# Antibody substitutions against a DUF4158 domain-containing protein

Target, a DUF4158 domain-containing protein from Gammaproteobacteria: MIPLKRIYLLPEAEITDLYARPIFNQDEQRLYFEMNQVELDKLSQFGTLKTKIYFILQLAYFKAKNQFFIFVFEDVLADVAYVLA

Starting Fv, with heavy (H:) and light (L:) chains each numbered sequentially: VH: QVQLQQSGPRLVRPSQTLSLTCAISGDSVSNGIYVWSWIRQSPSRGLEWLGRTHYVGRPRNDYAVSVKSRITVNPDTSRNQFTLQLNSVTPEDTALYYCARIHLLDTADVIWGQGTLVTVSS VL: QSALTQPASVSGSPGQSITISCTGTSSYIHPILAFSWYQQHPDKAPKVLLYEDSKRPSGVSSRFSGSKSGNTASLTISGLQAEDQADYHCSSTRLGIGLVFGGGTKLTVL

Structure prediction before any mutation:
Amino acid sequence: MIPLKRIYLLPEAEITDLYARPIFNQDEQRLYFEMNQVELDKLSQFGTLKTKIYFILQLAYFKAKNQFFIFVFEDVLADVAYVLA
Amino acid sequence: QVQLQQSGPRLVRPSQTLSLTCAISGDSVSNGIYVWSWIRQSPSRGLEWLGRTHYVGRPRNDYAVSVKSRITVNPDTSRNQFTLQLNSVTPEDTALYYCARIHLLDTADVIWGQGTLVTVSS
Amino acid sequence: QSALTQPASVSGSPGQSITISCTGTSSYIHPILAFSWYQQHPDKAPKVLLYEDSKRPSGVSSRFSGSKSGNTASLTISGLQAEDQADYHCSSTRLGIGLVFGGGTKLTVL
């Protein structure tokens, strides 16, 4: 009798973490918020402080998770403060 | 209405630690929309940002490069205040010291303490 | 050593317009650079005059206007009045080290 291949489903918490918005430590902030010249040129086209911050955050979250996220600034205050430092 | 009340010594000897306290009323030091800052002013250096604490789940501190090796800023959530400690002071640290609440996103929203003139002298 | 350079002093007569410059170096310019201006009378804390380069808080006269070109911010005071005699400080919202101030400009109204 040949044993059947077992398939394990990830726990719901692990599935949630896989698709959740990144929460960066200090090293990850340093890594993902770094911008090259093309990205800096694009940033310069935004007209307000808040739109510039939003662009930087979305770009970094995309670098980390290959997707964009819906958020308000009040949910990401540590990253906002990092970007403004 | 939000007020910042400063306290601390006005005379500090060279090589000692300068310690100042900023007590907060009408808001919380743990309110993450604000950063809690120390700024000093002297005739020779003008206004000089020293550092800040930002409470988002835990304290997150940033310091000016010029003082980074000597400075500590600590929030105290139980007393609703934040402190400045500046080690190994010299006469160059003589200044008027301000604490300030600065809104992280709305940079017009700044509230200052009353200021504390600290003299570093033998 | 300030990363933002302002003239040490400027003067004007009542009714004139004056402009105070504030120039950052490229090594201190943050990608989301925004300038603020503070007015400080003797024995008082600084007060925000302008933020995000040209925005006025509620209660600040429209005689105060601001602009930015490259790494240089400008504060213009039109229709000078005696009470405009004060110190004026520029700041950037960051330069990788938080808030940075210029050296300040003393305005004298003659």

All structures and binding effects described here are computed predictions, not experimental measurements.

## L:Arg94→Tyr

Q: How does an aromatic replacement in CDR-L3 compare with the starting baseline?

A: It is computed to be unfavorable. The arginine grazes target Leu84 and Ala85, whereas tyrosine finds no lasting partner. H:His54 also loses target Ala81, suggesting an effect beyond this loop.

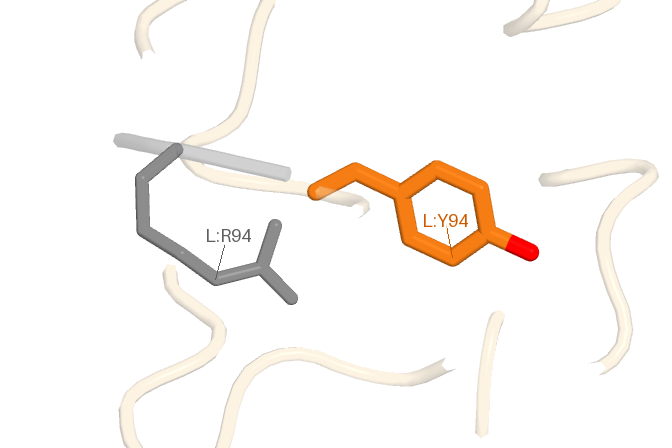
L:Arg94→Tyr, with the old binder overlaid on the new pose, the old side chain gray and the new orange; target residues, otherwise blue, are too distant to appear. Only one of the repeated predictions is pictured each time, with dashes for its possible hydrogen bonds; only those that persist from model to model count as bonds in the text.

## H:Gly32→Leu and H:Val56→Leu

Q: What happens with leucines in CDR-H1 and CDR-H2?

A: The pair is computed to be strongly unfavorable. In the baseline, H:Gly32 brushes target Leu77, and H:Val56 rests against target Leu77 and Ala78. Larger residues might crowd this helix, but the candidate cannot be reliably placed.

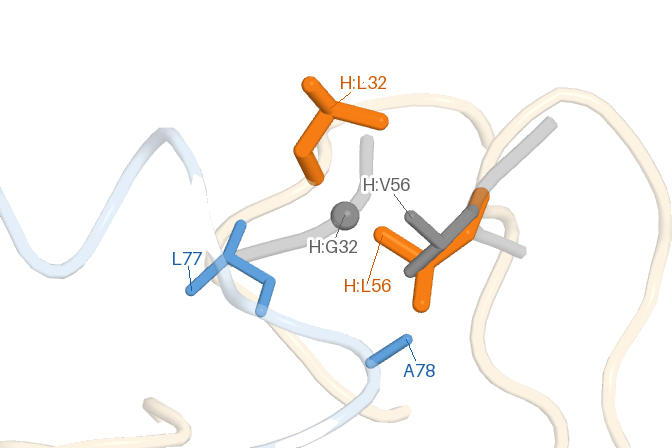
H:Val56→Leu and H:Gly32→Leu with target Leu77 and Ala78.

## H:Arg52→Trp and L:Thr93→Pro

Q: How do tryptophan in CDR-H2 and proline in CDR-L3 fare?

A: The computed effect is unfavorable. Tryptophan loses the arginine's hydrogen bond to the backbone of target Ala81, and H:Arg60 leaves target Ala78. Proline skims target Leu84 as threonine does, so the lost bond is the likelier cause, though unproven.

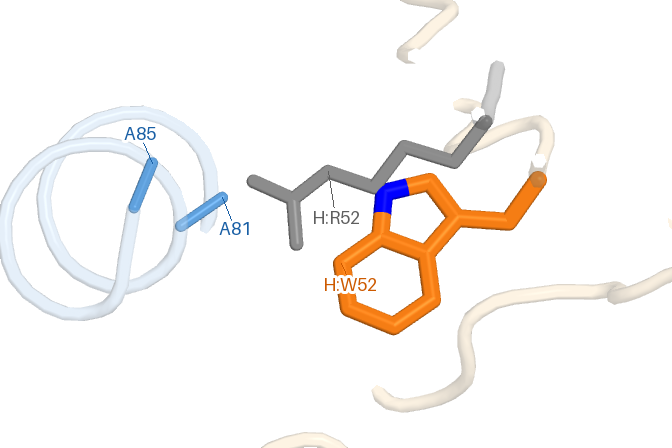
H:Arg52→Trp with target Ala81 and Ala85.

## H:Leu105→Asp, L:Arg94→Ser and L:Gly98→Lys

Q: What follows from changing charges in CDR-H3 and CDR-L3?

A: This candidate is computed to be strongly unfavorable, with no dependable pose. In the baseline, H:Leu105 lies against target Phe73, while both light-chain residues graze target Ala85. Placing a charge beside an aromatic face may contribute.

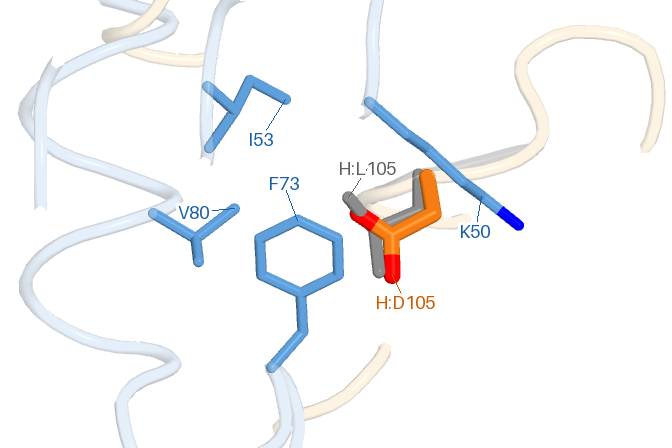
H:Leu105→Asp overlaid on the earlier pose, with target Lys50, Ile53, Phe73 and Val80.

## H:His54→Trp

Q: What does a larger ring do in CDR-H2?

A: It is computed to be unfavorable. Histidine spans target Leu77 and Ala81, one helical turn apart. Tryptophan keeps only the latter, and H:Arg60 loses target Ala78, suggesting that the compact ring fits this surface better.

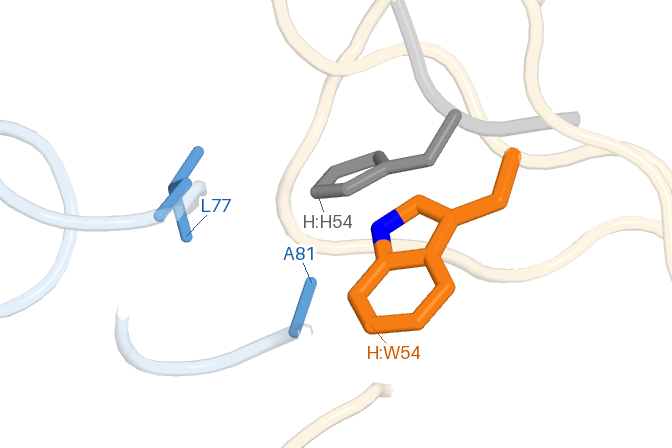
H:His54→Trp with target Leu77 and Ala81.

## H:His54→Phe and H:Leu105→Asp

Q: How does phenylalanine in CDR-H2 combine with aspartate in CDR-H3?

A: Together they are computed to be unfavorable. Phenylalanine keeps target Ala81 but loses Leu77, and H:Arg60 again leaves target Ala78. Aspartate still meets target Phe73, though it probably suits that nonpolar partner less than leucine does. New contacts, L:Tyr28 with target Gln37 and L:Leu33 with target Lys52, do not compensate.

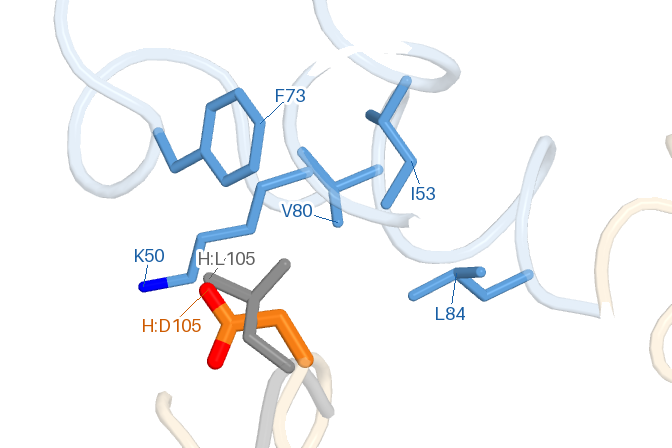
H:Leu105→Asp with target Lys50, Ile53, Phe73, Val80 and Leu84.

## L:His30→Trp and L:Gly98→Met

Q: What comes of adding bulk to CDR-L1 and CDR-L3?

A: The computed result is strongly unfavorable. The original residues lightly touch target Val83 and Ala85, respectively. There may be little room here, but without a trustworthy pose the cause remains open.

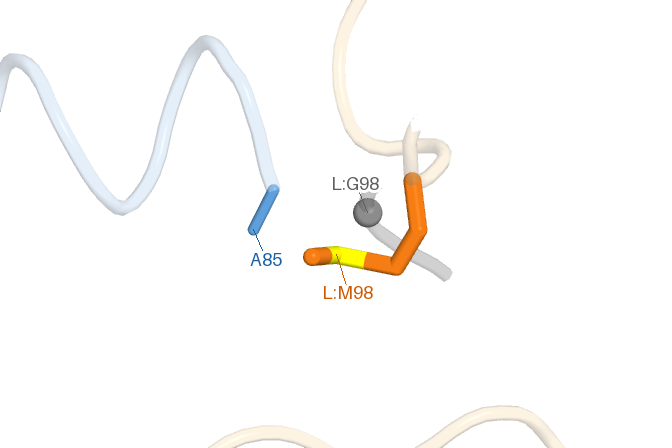
L:Gly98→Met with target Ala85.

## L:Ala34→Val

Q: How does a small branched side chain fare in CDR-L1?

A: It is computed to be favorable and enters the baseline. Alanine has no consistent partner, whereas valine reaches target Leu49. Its extra methyl groups plausibly cover hydrophobic surface that alanine leaves exposed.

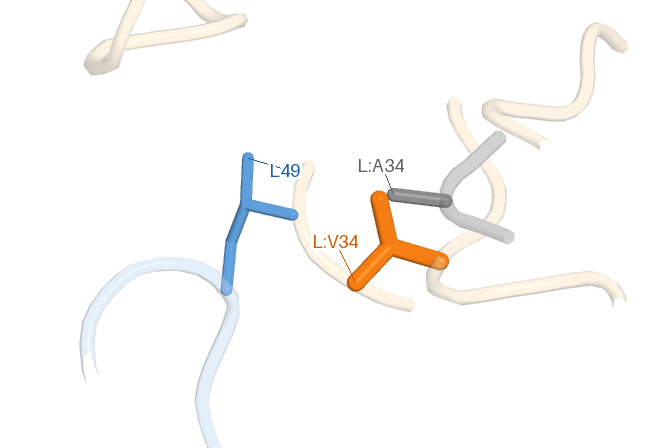
L:Ala34→Val with target Leu49.

## H:Arg52→Ser, H:His54→Met and H:Leu104→Trp

Q: What if CDR-H2 changes while CDR-H3 gains a ring?

A: The combination is computed to be strongly unfavorable. Serine loses the arginine's bond to target Ala81 and contact with Ala85, and methionine misses target Leu77. The binder shifts, with H:Trp104 trading target Leu77 and Ala81 for Phe73 and Leu84. Each substitution may loosen the hold on this helix.

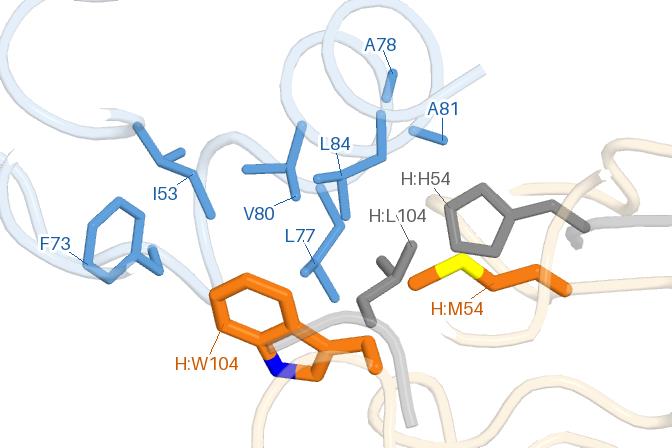
H:Leu104→Trp and H:His54→Met with target Ile53, Phe73, Leu77, Ala78, Val80, Ala81 and Leu84.

## H:Arg52→His, H:Arg60→Pro and L:Arg94→His

Q: What does replacing these CDR-H2 and CDR-L3 arginines do?

A: The change is computed to be unfavorable. None of the replacements holds a contact, so the bond to target Ala81 and H:Arg60's packing against target Ala78 disappear. The pose moves, separating L:Val34 from target Leu49. Arginine's long reach may matter in CDR-H2.

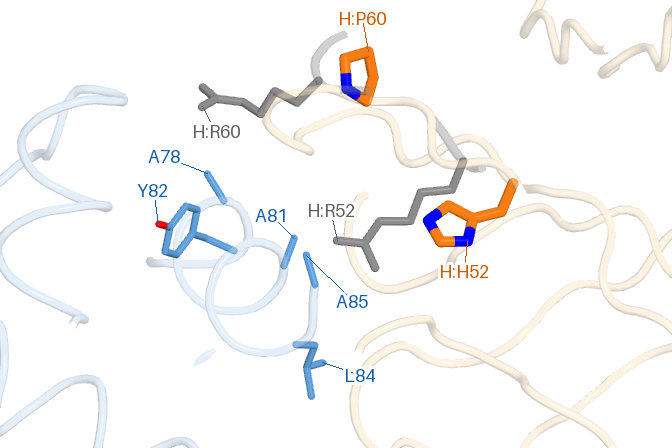
H:Arg52→His and H:Arg60→Pro with target Ala78, Ala81, Tyr82, Leu84 and Ala85.

## L:Gly96→Phe

Q: How does an aromatic ring fare at this CDR-L3 glycine?

A: It is computed to be strongly unfavorable. Glycine's main-chain hydrogen bond with target Val83 gives way to packing against target Tyr82. The binder repositions, and both H:Arg52 and H:His54 lose target Ala81, which probably outweighs the new contact.

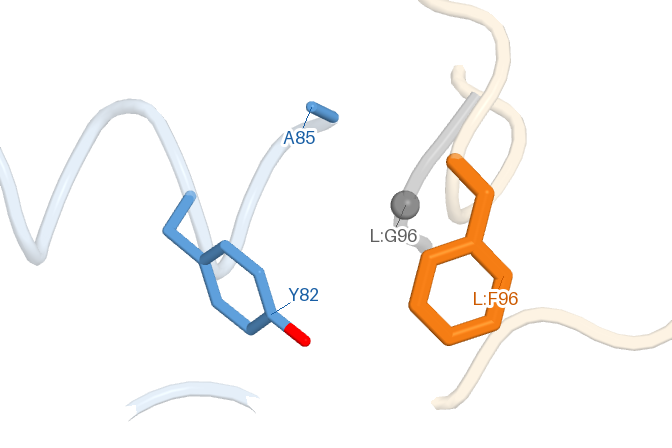
L:Gly96→Phe, the old binder overlaid on the new pose, with target Tyr82 and Ala85.

## L:Tyr28→Gly and L:Thr93→Ile

Q: What happens when CDR-L1 sheds a ring and CDR-L3 becomes more hydrophobic?

A: The pair is computed to be favorable, and both join the baseline. Tyrosine's contact with target Gln37 goes, while isoleucine grazes target Ala85 as well as Leu84. In the altered pose, H:Val56 gains target Ala78, H:Leu104 gains target Leu84, and L:His30 hydrogen-bonds to the backbone of target Val83, although L:Val34 leaves target Leu49. Repositioning may explain the gain, but neither substitution can be credited alone.

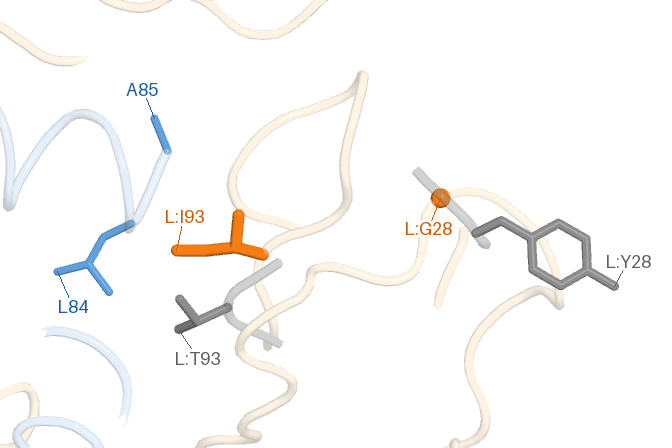
L:Tyr28→Gly and L:Thr93→Ile, the old binder overlaid on the new pose, with target Leu84 and Ala85.

## H:Ile33→Met, L:Ile32→Phe and L:Gly96→Phe

Q: How does methionine in CDR-H1 combine with phenylalanines in CDR-L1 and CDR-L3?

A: Computed to be favorable, this candidate becomes the baseline. H:Met33 lies against target Glu74 and Leu77, where isoleucine only brushes the latter. L:Phe32 gives up its predecessor's contacts with target Lys52, Ile53 and Ile56. As the binder shifts, L:Phe96 replaces a now unengaged glycine, nestles against target Phe33, Tyr82 and Val83, and forms a main-chain hydrogen bond with that valine. Since L:Gly96→Phe alone is strongly unfavorable on an earlier baseline, its value appears to depend on the surrounding sequence.

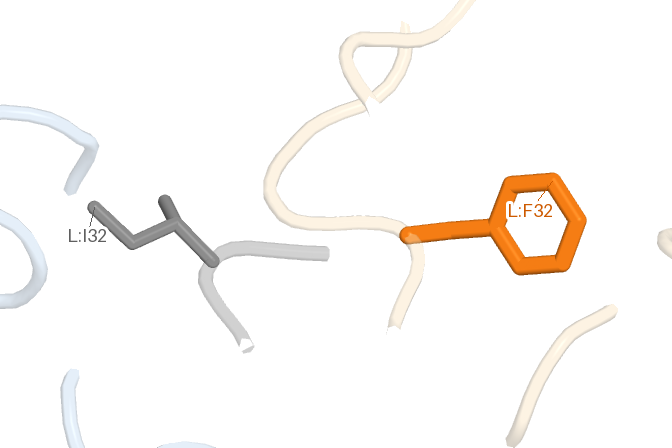
L:Ile32→Phe, the old binder overlaid on the new pose, with no target residue near enough to draw.

## H:Leu104→Trp

Q: What does this CDR-H3 substitution do alone?

A: Its computed effect is strongly unfavorable. Tryptophan keeps target Leu77 and Val80 and adds Ile53 and Phe73, but loses Ala81. H:Met33 and H:His54 lose target Leu77, and H:Leu105 loses target Phe73, so the large ring seems to displace its neighbors.

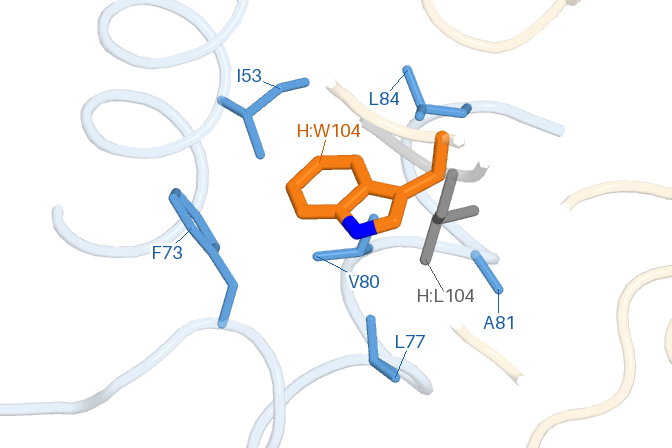
H:Leu104→Trp with target Ile53, Phe73, Leu77, Val80, Ala81 and Leu84.

## H:Gly32→Trp, L:Glu52→Leu and L:Gly98→Phe

Q: How do hydrophobic replacements across CDR-H1, CDR-L2 and CDR-L3 fare?

A: They are computed to be strongly unfavorable. In the baseline, L:Glu52 touches target Thr48 and hydrogen-bonds to the backbone of target Leu49, a bond leucine's side chain cannot make. H:Gly32 skims target Leu77, and L:Gly98 skims target Leu84 and Ala85. Crowding is possible, but no reliable pose emerges to show it.

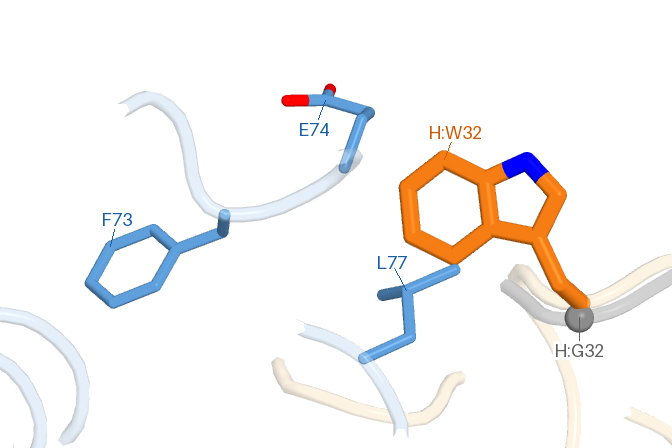
H:Gly32→Trp overlaid on the earlier pose, with target Phe73, Glu74 and Leu77.

## What the target wants

The best design carries H:Ile33→Met, L:Tyr28→Gly, L:Ile32→Phe, L:Ala34→Val, L:Thr93→Ile and L:Gly96→Phe. It is computed to be far more favorable than the start, with a confidently predicted interface.

Its sequence: VH: QVQLQQSGPRLVRPSQTLSLTCAISGDSVSNGMYVWSWIRQSPSRGLEWLGRTHYVGRPRNDYAVSVKSRITVNPDTSRNQFTLQLNSVTPEDTALYYCARIHLLDTADVIWGQGTLVTVSS VL: QSALTQPASVSGSPGQSITISCTGTSSGIHPFLVFSWYQQHPDKAPKVLLYEDSKRPSGVSSRFSGSKSGNTASLTISGLQAEDQADYHCSSIRLFIGLVFGGGTKLTVL

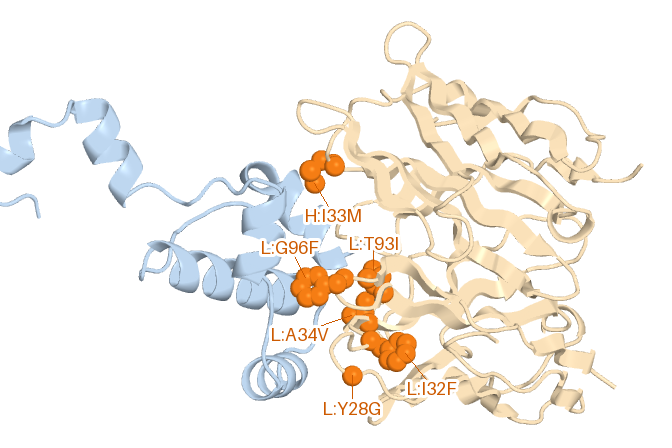
The final complex, target pale blue and binder pale orange, with side chains that differ from the start as orange spheres.

The predictions favor a close heavy-chain fit along the target helix surface from Phe73 to Ala81. H:Met33, H:Leu104 and H:Leu105 supply medium-sized hydrophobic side chains, H:His54 a compact ring, H:Arg52 a long hydrogen-bond donor, and H:Arg60 packing against target Ala78.

On the light chain, they favor nonpolar contacts from L:Val34 to target Leu49 and from L:Ile93 to target Leu84, alongside a hydrogen-bonding L:Glu52. L:Phe96 suits the patch at target Phe33, Tyr82 and Val83, but is favored only with accompanying substitutions.

They disfavor tryptophan in place of H:His54 or H:Leu104, and tyrosine in place of L:Arg94. Combined substitutions also argue, less directly, against replacing H:Arg52, putting aspartate in place of H:Leu105, or enlarging H:Gly32 or L:Gly98.